# Varying a nanobody against an RND transporter

Our target is an RND transporter from Comamonadaceae.

Target sequence: MKRWIVSLALVCAASAWAAPEWVRAEITKLAPEKAQLTLRHEAIKSLGMDAMTMPYKVKDASLLKGFKVGDSVRFTVGMQGDQMQVQALEHVK

Starting nanobody: AVQLQASGGGFVQPGGSLRLSCAASGFTFRLYNMGWFRQAPGKEREFVSYISSSDGATYYEDSVKGRFTISRDNSKNTVYLQMNSLRAEDTATYYCAAVEVNRALARARWYWGQGTQVTVSS

Co-folded model of the target and the binder:
Amino acid sequence: MKRWIVSLALVCAASAWAAPEWVRAEITKLAPEKAQLTLRHEAIKSLGMDAMTMPYKVKDASLLKGFKVGDSVRFTVGMQGDQMQVQALEHVK
Amino acid sequence: AVQLQASGGGFVQPGGSLRLSCAASGFTFRLYNMGWFRQAPGKEREFVSYISSSDGATYYEDSVKGRFTISRDNSKNTVYLQMNSLRAEDTATYYCAAVEVNRALARARWYWGQGTQVTVSS
């Protein structure tokens, strides 16, 4: 039982979804009541951002559970409309 | 090429006011979000204020709320920062930024100008 399968090899997947850019930071402020934190972060070259301290929104304040001011973290950032939001947040040692 | 030129800094006493301007060229100004950042010696650059191009919404760092006002004039390709009730801790070099938002890719690109010095001292 062999059949010929015509494969359309359209290489789309690699160009659309690069691995997320994780950025190292220190948490300098937490404001869960505003769904917000402030990060002293390293440069984000893909966005043209130098190292800076900047507040970021999170979609849900639950992302901030288990974090405290002074924590060393890594995060990813994306766009929600016209605003940059933290999409993922993780402790680093 | 995106060019941003901040001006209007100077020396002022505590409680005084300054108005910063950032003139833009090399891009379609009305389509870009604009912001102000500052950097004091020995410190990292920090967010001050931001204004959205789409709906004009404004955002402020907590320590400047009620004292600073961001605005833009699309006819002059200029963003402003009105700074009232200035304090010694507002002393810094102030930088403007332009943010290109690519909604199709859900990405942003930040462009920076040279800074203007603000010194608040008695």

Every structure and outcome I describe is a model's prediction, untested by experiment.

## 1. Trp110 to Ser

I'd call Trp110 to Ser, in the binder's CDR3 loop, a heavy loser for predicted binding. Tryptophan lies against target Leu47, Met49, Met54 and Met84, and shares a backbone hydrogen bond with that leucine. Serine yields no reliable complex, presumably because it cannot cover this greasy patch. The starting design remains our incumbent, the best so far.

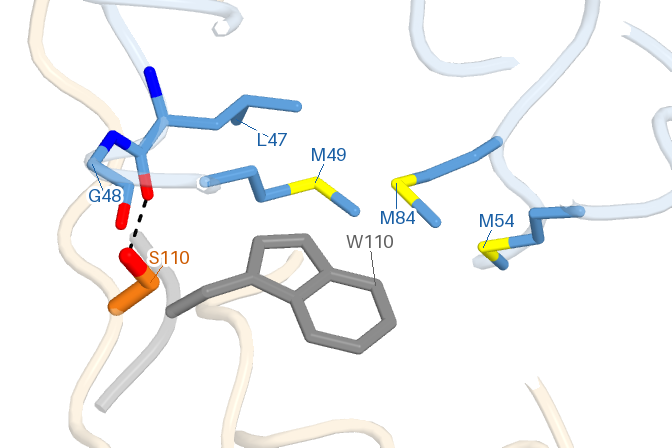
Trp110 to Ser, old side chain gray and new orange, with target Leu47, Met49, Met54 and Met84 in blue. In every panel, a dashed line is a polar contact in that particular model; a bond that most other predictions lack is treated as absent in the text.

## 2. Tyr50 to His, Arg103 to Asn

For the variant with Tyr50 to His in CDR2 and Arg103 to Asn in CDR3, predicted binding deteriorates sharply. Both original residues hold target Asp82, tyrosine by a hydrogen bond to its backbone and arginine by a salt bridge. No convincing arrangement emerges afterward, and either replacement could be responsible.

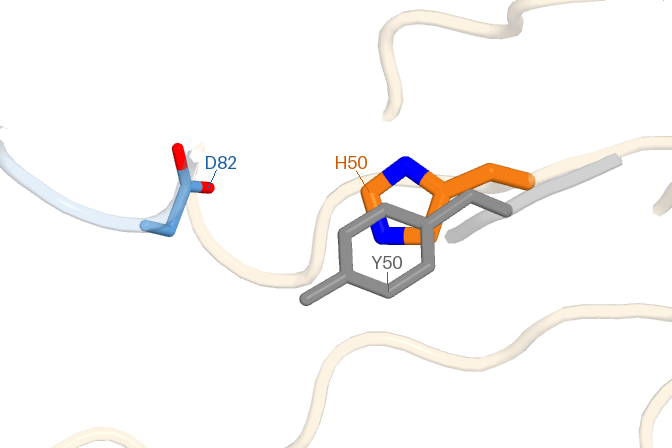
Tyr50 to His beside target Asp82.

## 3. Ala108 to Leu

If the binder is given Ala108 to Leu in CDR3, it is predicted to bind better. Alanine touches only target Met79, while leucine also reaches target Leu47. Burying more hydrophobic surface seems to outweigh losses elsewhere, including a salt bridge to target Lys34. We carry Leu108 forward.

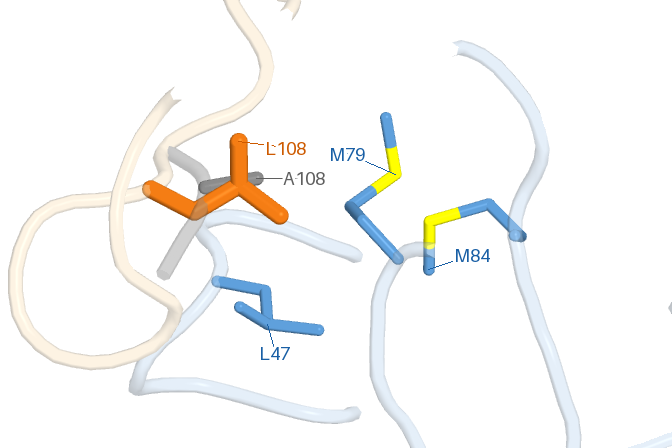
Ala108 to Leu with target Leu47, Met79 and Met84.

## 4. Tyr50 to Asp, Leu105 to Thr

With Tyr50 to Asp and Leu105 to Thr, the modelled interface is far worse than the incumbent's. In CDR3, threonine keeps leucine's contact with target Gly78. Tyr50 only grazes target Asp82 in the incumbent, and aspartate finds no lasting partner. I suspect charge repulsion, though the contacts don't establish it.

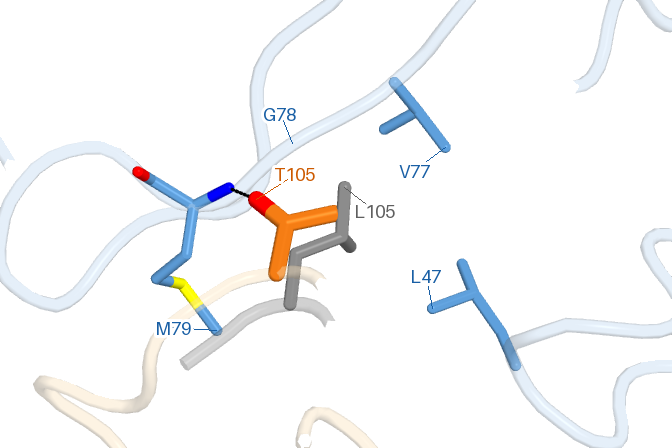
Leu105 to Thr with target Val77, Gly78 and Met79.

## 5. Leu108 to Tyr, Trp110 to Tyr

In the variant with Leu108 to Tyr and Trp110 to Tyr, predicted recognition is poorer than the incumbent's. Tyr108 gives up target Leu47 but hydrogen-bonds to the target backbone from Asp82 to Met84. Tyr110 trades target Met54 for Met84. The added hydrogen bonds apparently cannot repay the altered packing.

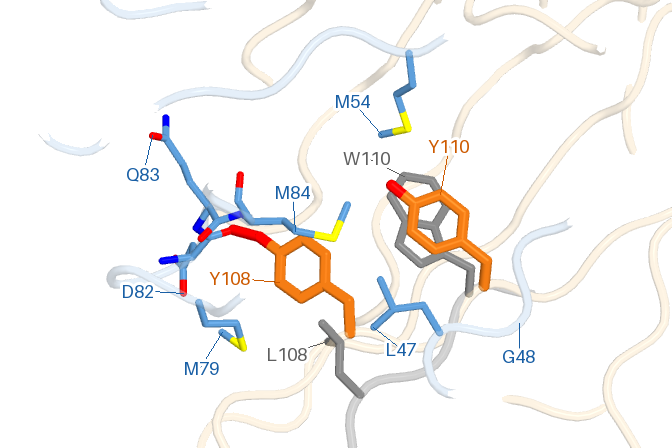
Leu108 to Tyr and Trp110 to Tyr with target Leu47, Met54, Asp82 and Met84.

## 6. Leu108 to Ala, Trp110 to Tyr

With Leu108 to Ala and Trp110 to Tyr, the binder is expected to rank below the incumbent. Alanine no longer reaches target Leu47, and tyrosine again exchanges target Met54 for Met84. Undoing our earlier gain may be explanation enough.

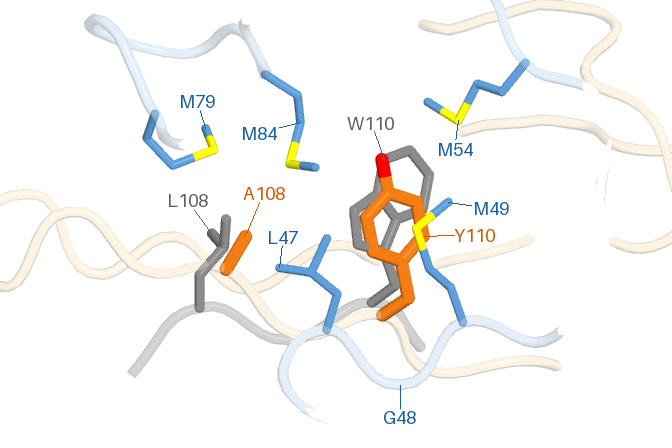
Leu108 to Ala and Trp110 to Tyr with target Leu47, Met54, Met79 and Met84.

## 7. Val101 to Lys, Trp110 to Lys

I'd call Val101 to Lys with Trp110 to Lys, both in CDR3, a big loser for predicted binding. Valine rests on target Asp82 and tryptophan on target Met49 and Met54, but the variant cannot be placed reliably. Burying a charge among methionines is a plausible cost, though not isolated here.

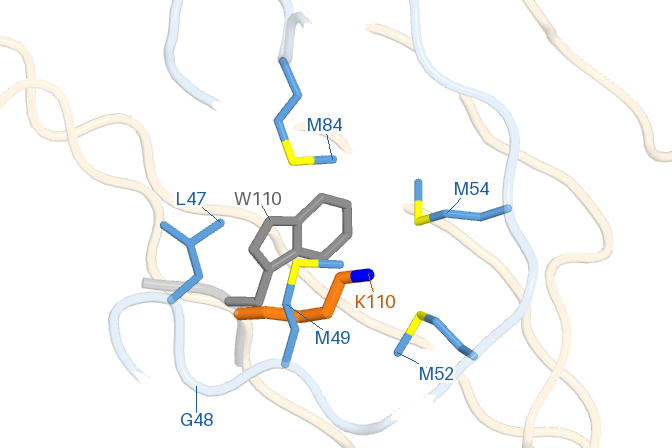
Trp110 to Lys with target Met49, Met52, Met54 and Met84.

## 8. Leu108 to Arg, Trp110 to Phe

For the variant with Leu108 to Arg and Trp110 to Phe, computed binding deteriorates severely. The original pair covers target Leu47, Met79, Met49 and Met54; the new pair gives no trustworthy complex. Both a charge and a smaller ring may suit that nonpolar surface poorly.

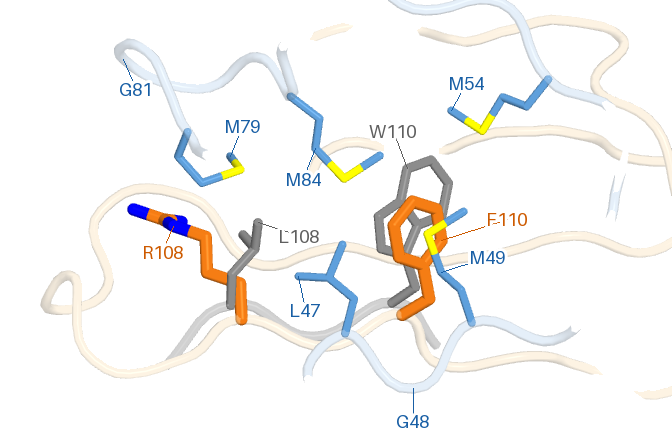
Leu108 to Arg and Trp110 to Phe with target Leu47, Met49, Met54 and Met79.

## 9. Tyr59 to His, Trp110 to Tyr

Given Tyr59 to His in CDR2 and Trp110 to Tyr, the binder is expected to bind about as well as the incumbent. Histidine loses the hydrogen bond to target Gln83, and Tyr110 swaps target Met54 for Met84. Binder Asp62 regains its salt bridge to target Lys34, perhaps compensating. Tyrosine at 110 thus appears tolerable in this company, but the incumbent stays.

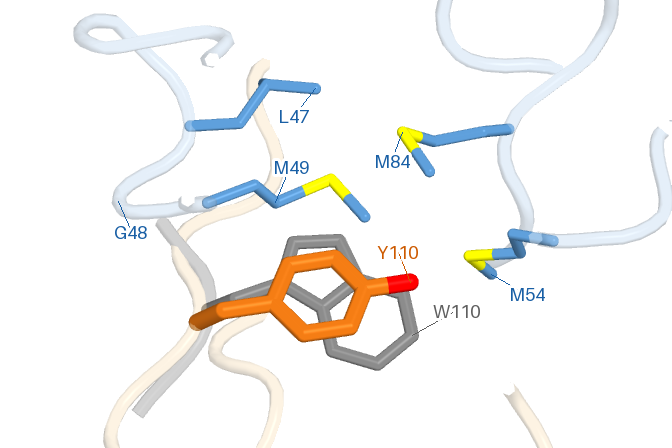
Trp110 to Tyr with target Met49, Met54 and Met84.

## 10. Glu100 to Trp, Leu108 to Tyr

With Glu100 to Trp and Leu108 to Tyr, both in CDR3, the predicted interface is much worse than the incumbent's. Glutamate hardly meets target Met79, whereas tryptophan leans on target Ile5. Tyrosine retains target Leu47 and Met79 and adds Gly78. These contacts don't explain the drop.

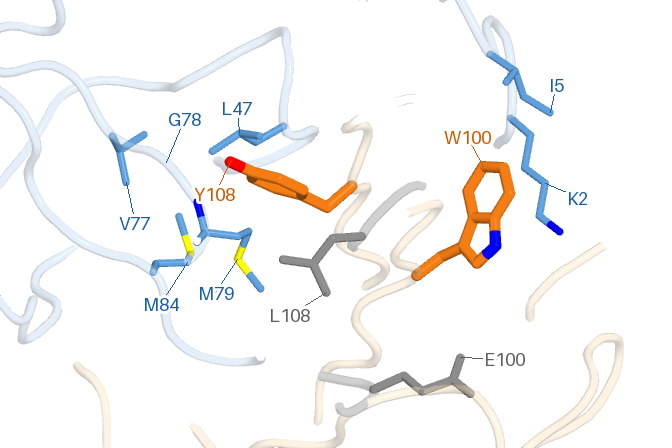
Glu100 to Trp and Leu108 to Tyr with target Ile5, Leu47, Gly78 and Met79.

## 11. Ser53 to Asp, Leu108 to Met

In the variant with Ser53 to Asp in CDR2 and Leu108 to Met, modelled recognition is poorer than the incumbent's. Where serine just brushes target Asp82, aspartate brings a like charge close. Methionine keeps target Met79 but trades Leu47 for Met84. Either repulsion or shifted packing could be the cost.

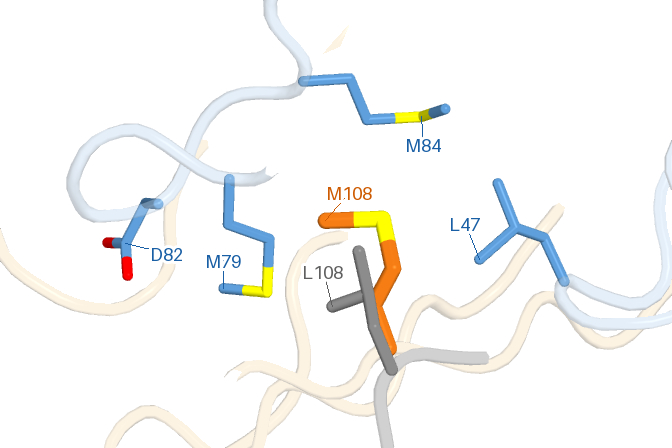
Leu108 to Met with target Leu47, Met79 and Met84.

## 12. Ser52 to Arg, Leu108 to Ala

With Ser52 to Arg in CDR2 and Leu108 to Ala, the binder is predicted to rank below the incumbent. Arginine turns serine's hydrogen bond with target Asp82 into a salt bridge, while alanine loses target Leu47. Whatever the bridge offers, it seems insufficient to offset giving up leucine.

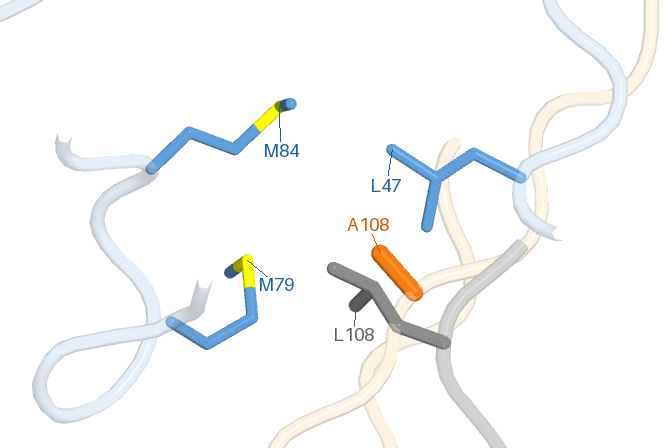
Leu108 to Ala with target Leu47, Met79 and Met84.

## 13. Trp110 to Phe

I'd call Trp110 to Phe, on its own, a major loser for predicted binding. Phenylalanine keeps the backbone hydrogen bond and touches target Leu47, Met49 and Met84, but misses Met54. Tyrosine also misses it in variant 9 without a net penalty, so that contact cannot be the whole story. Perhaps ring size and a polar group both matter.

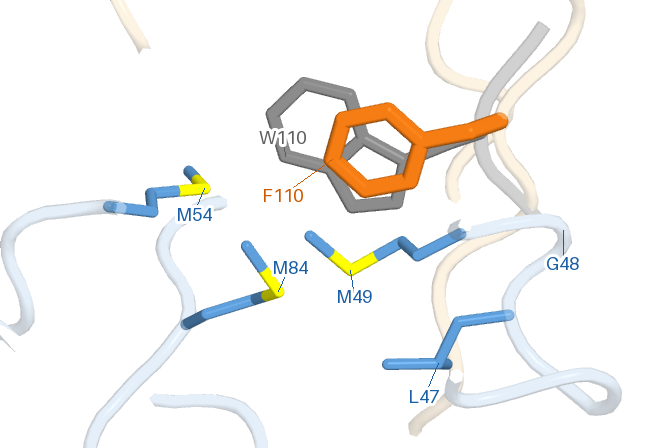
Trp110 to Phe with target Leu47, Met49, Met54 and Met84.

## 14. Leu105 to Arg, Trp110 to Phe

For the variant with Leu105 to Arg and Trp110 to Phe, predicted binding deteriorates greatly. Arginine leaves target Gly78 and merely skims target Ala16, while phenylalanine again loses target Met54. Phenylalanine alone does comparable harm, so we learn little about arginine.

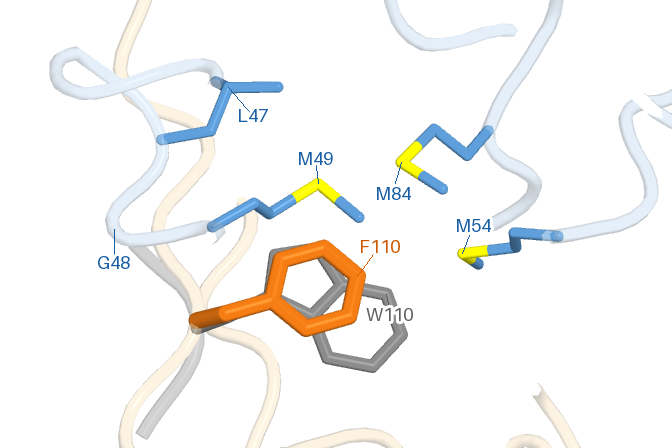
Trp110 to Phe with target Leu47, Gly48, Met49 and Met54.

## 15. Ser54 to His, Trp110 to Val

If the binder is given Ser54 to His in CDR2 and Trp110 to Val, it is expected to bind far worse. Histidine forfeits the hydrogen bond to target Asp82. Valine preserves the backbone bond to target Leu47, but its packing shrinks to target Met49. Polar and hydrophobic anchors seem to weaken together.

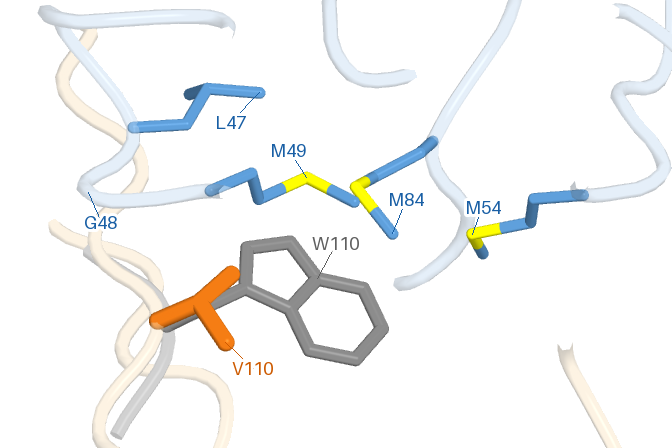
Trp110 to Val with target Leu47, Met49 and Met54.

## 16. Asn33 to Asp, Tyr59 to Trp

With Asn33 to Asp in CDR1 and Tyr59 to Trp, the computed interface is worse than the incumbent's. Hydrogen bonds to the target's Asp82 backbone and Gln83 vanish, and neither newcomer makes a stable contact. Binder Ser52 and Ser54 also release target Asp82, suggesting that the added acid disturbs this network.

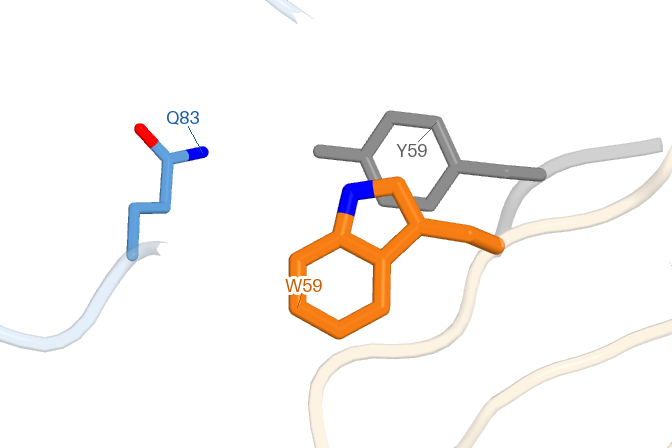
Tyr59 to Trp with target Gln83.

## 17. Tyr59 to Ser, Val101 to Arg

In the variant with Tyr59 to Ser and Val101 to Arg, predicted recognition is greatly improved over the incumbent's. Ser59 lets go of target Gln83, and binder Ser52 shifts its hydrogen bond there from target Asp82. Arginine, like valine, lies against that aspartate, and binder Asn33 and Ser52 now press on it too. Complementary charge may help, although no salt bridge appears at 101. We carry both replacements forward.

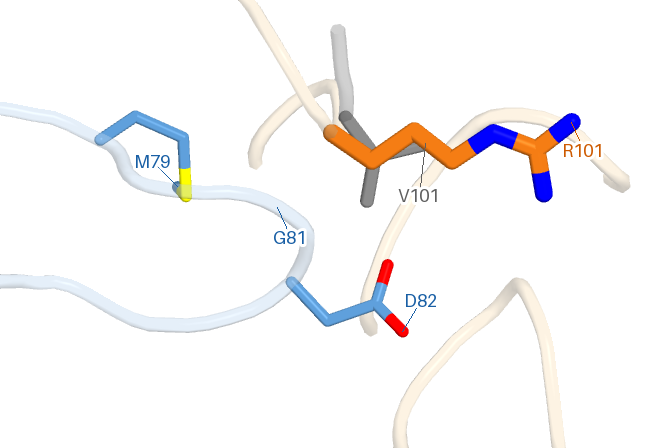
Val101 to Arg with target Met79, Gly81 and Asp82.

## 18. Ser53 to Asn, Leu108 to Val

With Ser53 to Asn and Leu108 to Val, the binder is expected to rank far below the new incumbent. There, Ser53 hydrogen-bonds to target Asp82 and Leu108 spans target Leu47, Gly78, Met79 and Met84. Asparagine loses the bond, and the shorter valine misses the glycine. Binder Arg101 gains a salt bridge to target Asp82, apparently too little compensation.

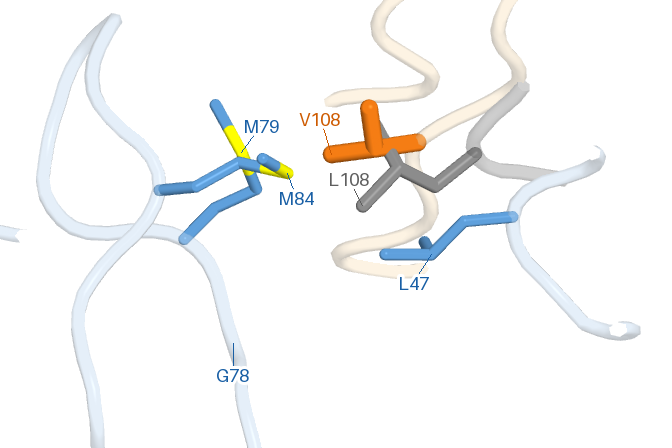
Leu108 to Val with target Leu47, Gly78, Met79 and Met84.

## 19. Arg101 to Ile

I'd call Arg101 to Ile a heavy loser for predicted binding. Isoleucine adds contacts with target Met79 and Gln83, yet target Asp82 loses its packing with binder Asn33 and Ser52 and its backbone bond to binder Tyr50. I infer that arginine helps organize the loops around that aspartate.

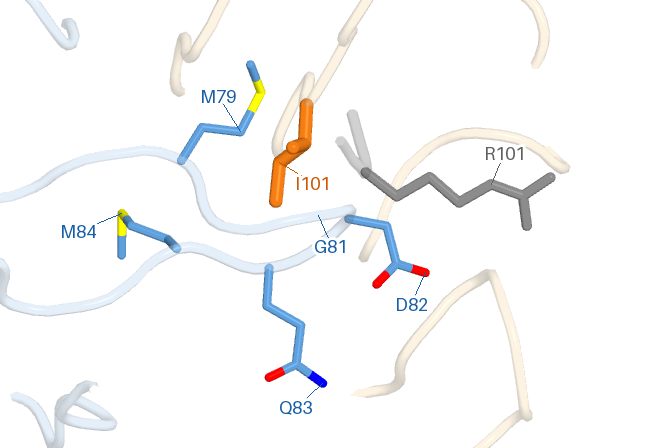
Arg101 to Ile with target Met79, Asp82 and Gln83.

## What this target wants

The best design is variant 17, carrying Tyr59 to Ser, Val101 to Arg and Ala108 to Leu. It is predicted to bind far better than the start, with a confidently modelled interface.

Final sequence: AVQLQASGGGFVQPGGSLRLSCAASGFTFRLYNMGWFRQAPGKEREFVSYISSSDGATSYEDSVKGRFTISRDNSKNTVYLQMNSLRAEDTATYYCAAVERNRALARLRWYWGQGTQVTVSS

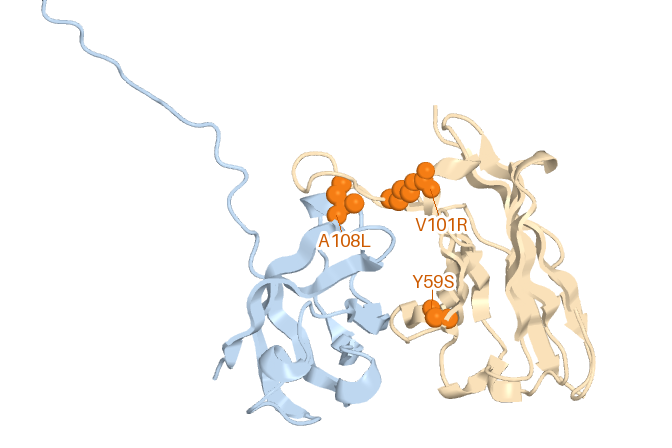
The final complex, target pale blue and binder pale orange, with side chains that differ from the start as orange spheres.

The predictions favor covering the target's methionine-rich surface with binder Leu108 and Trp110, supported by framework Phe37, Phe47 and Trp112. At 110, tyrosine is tolerated in one combination, while variants with phenylalanine, small residues or lysine fare much worse.

They also favor surrounding target Asp82 with binder Arg101 and neutral polar side chains: Asn33, Tyr50 and the serines at 52 to 54. Position 59 can be small, though serine's own contribution is never isolated.

Finally, they argue against new acids near target Asp82 and charges on the hydrophobic patch, with the caution that both lessons come from paired replacements.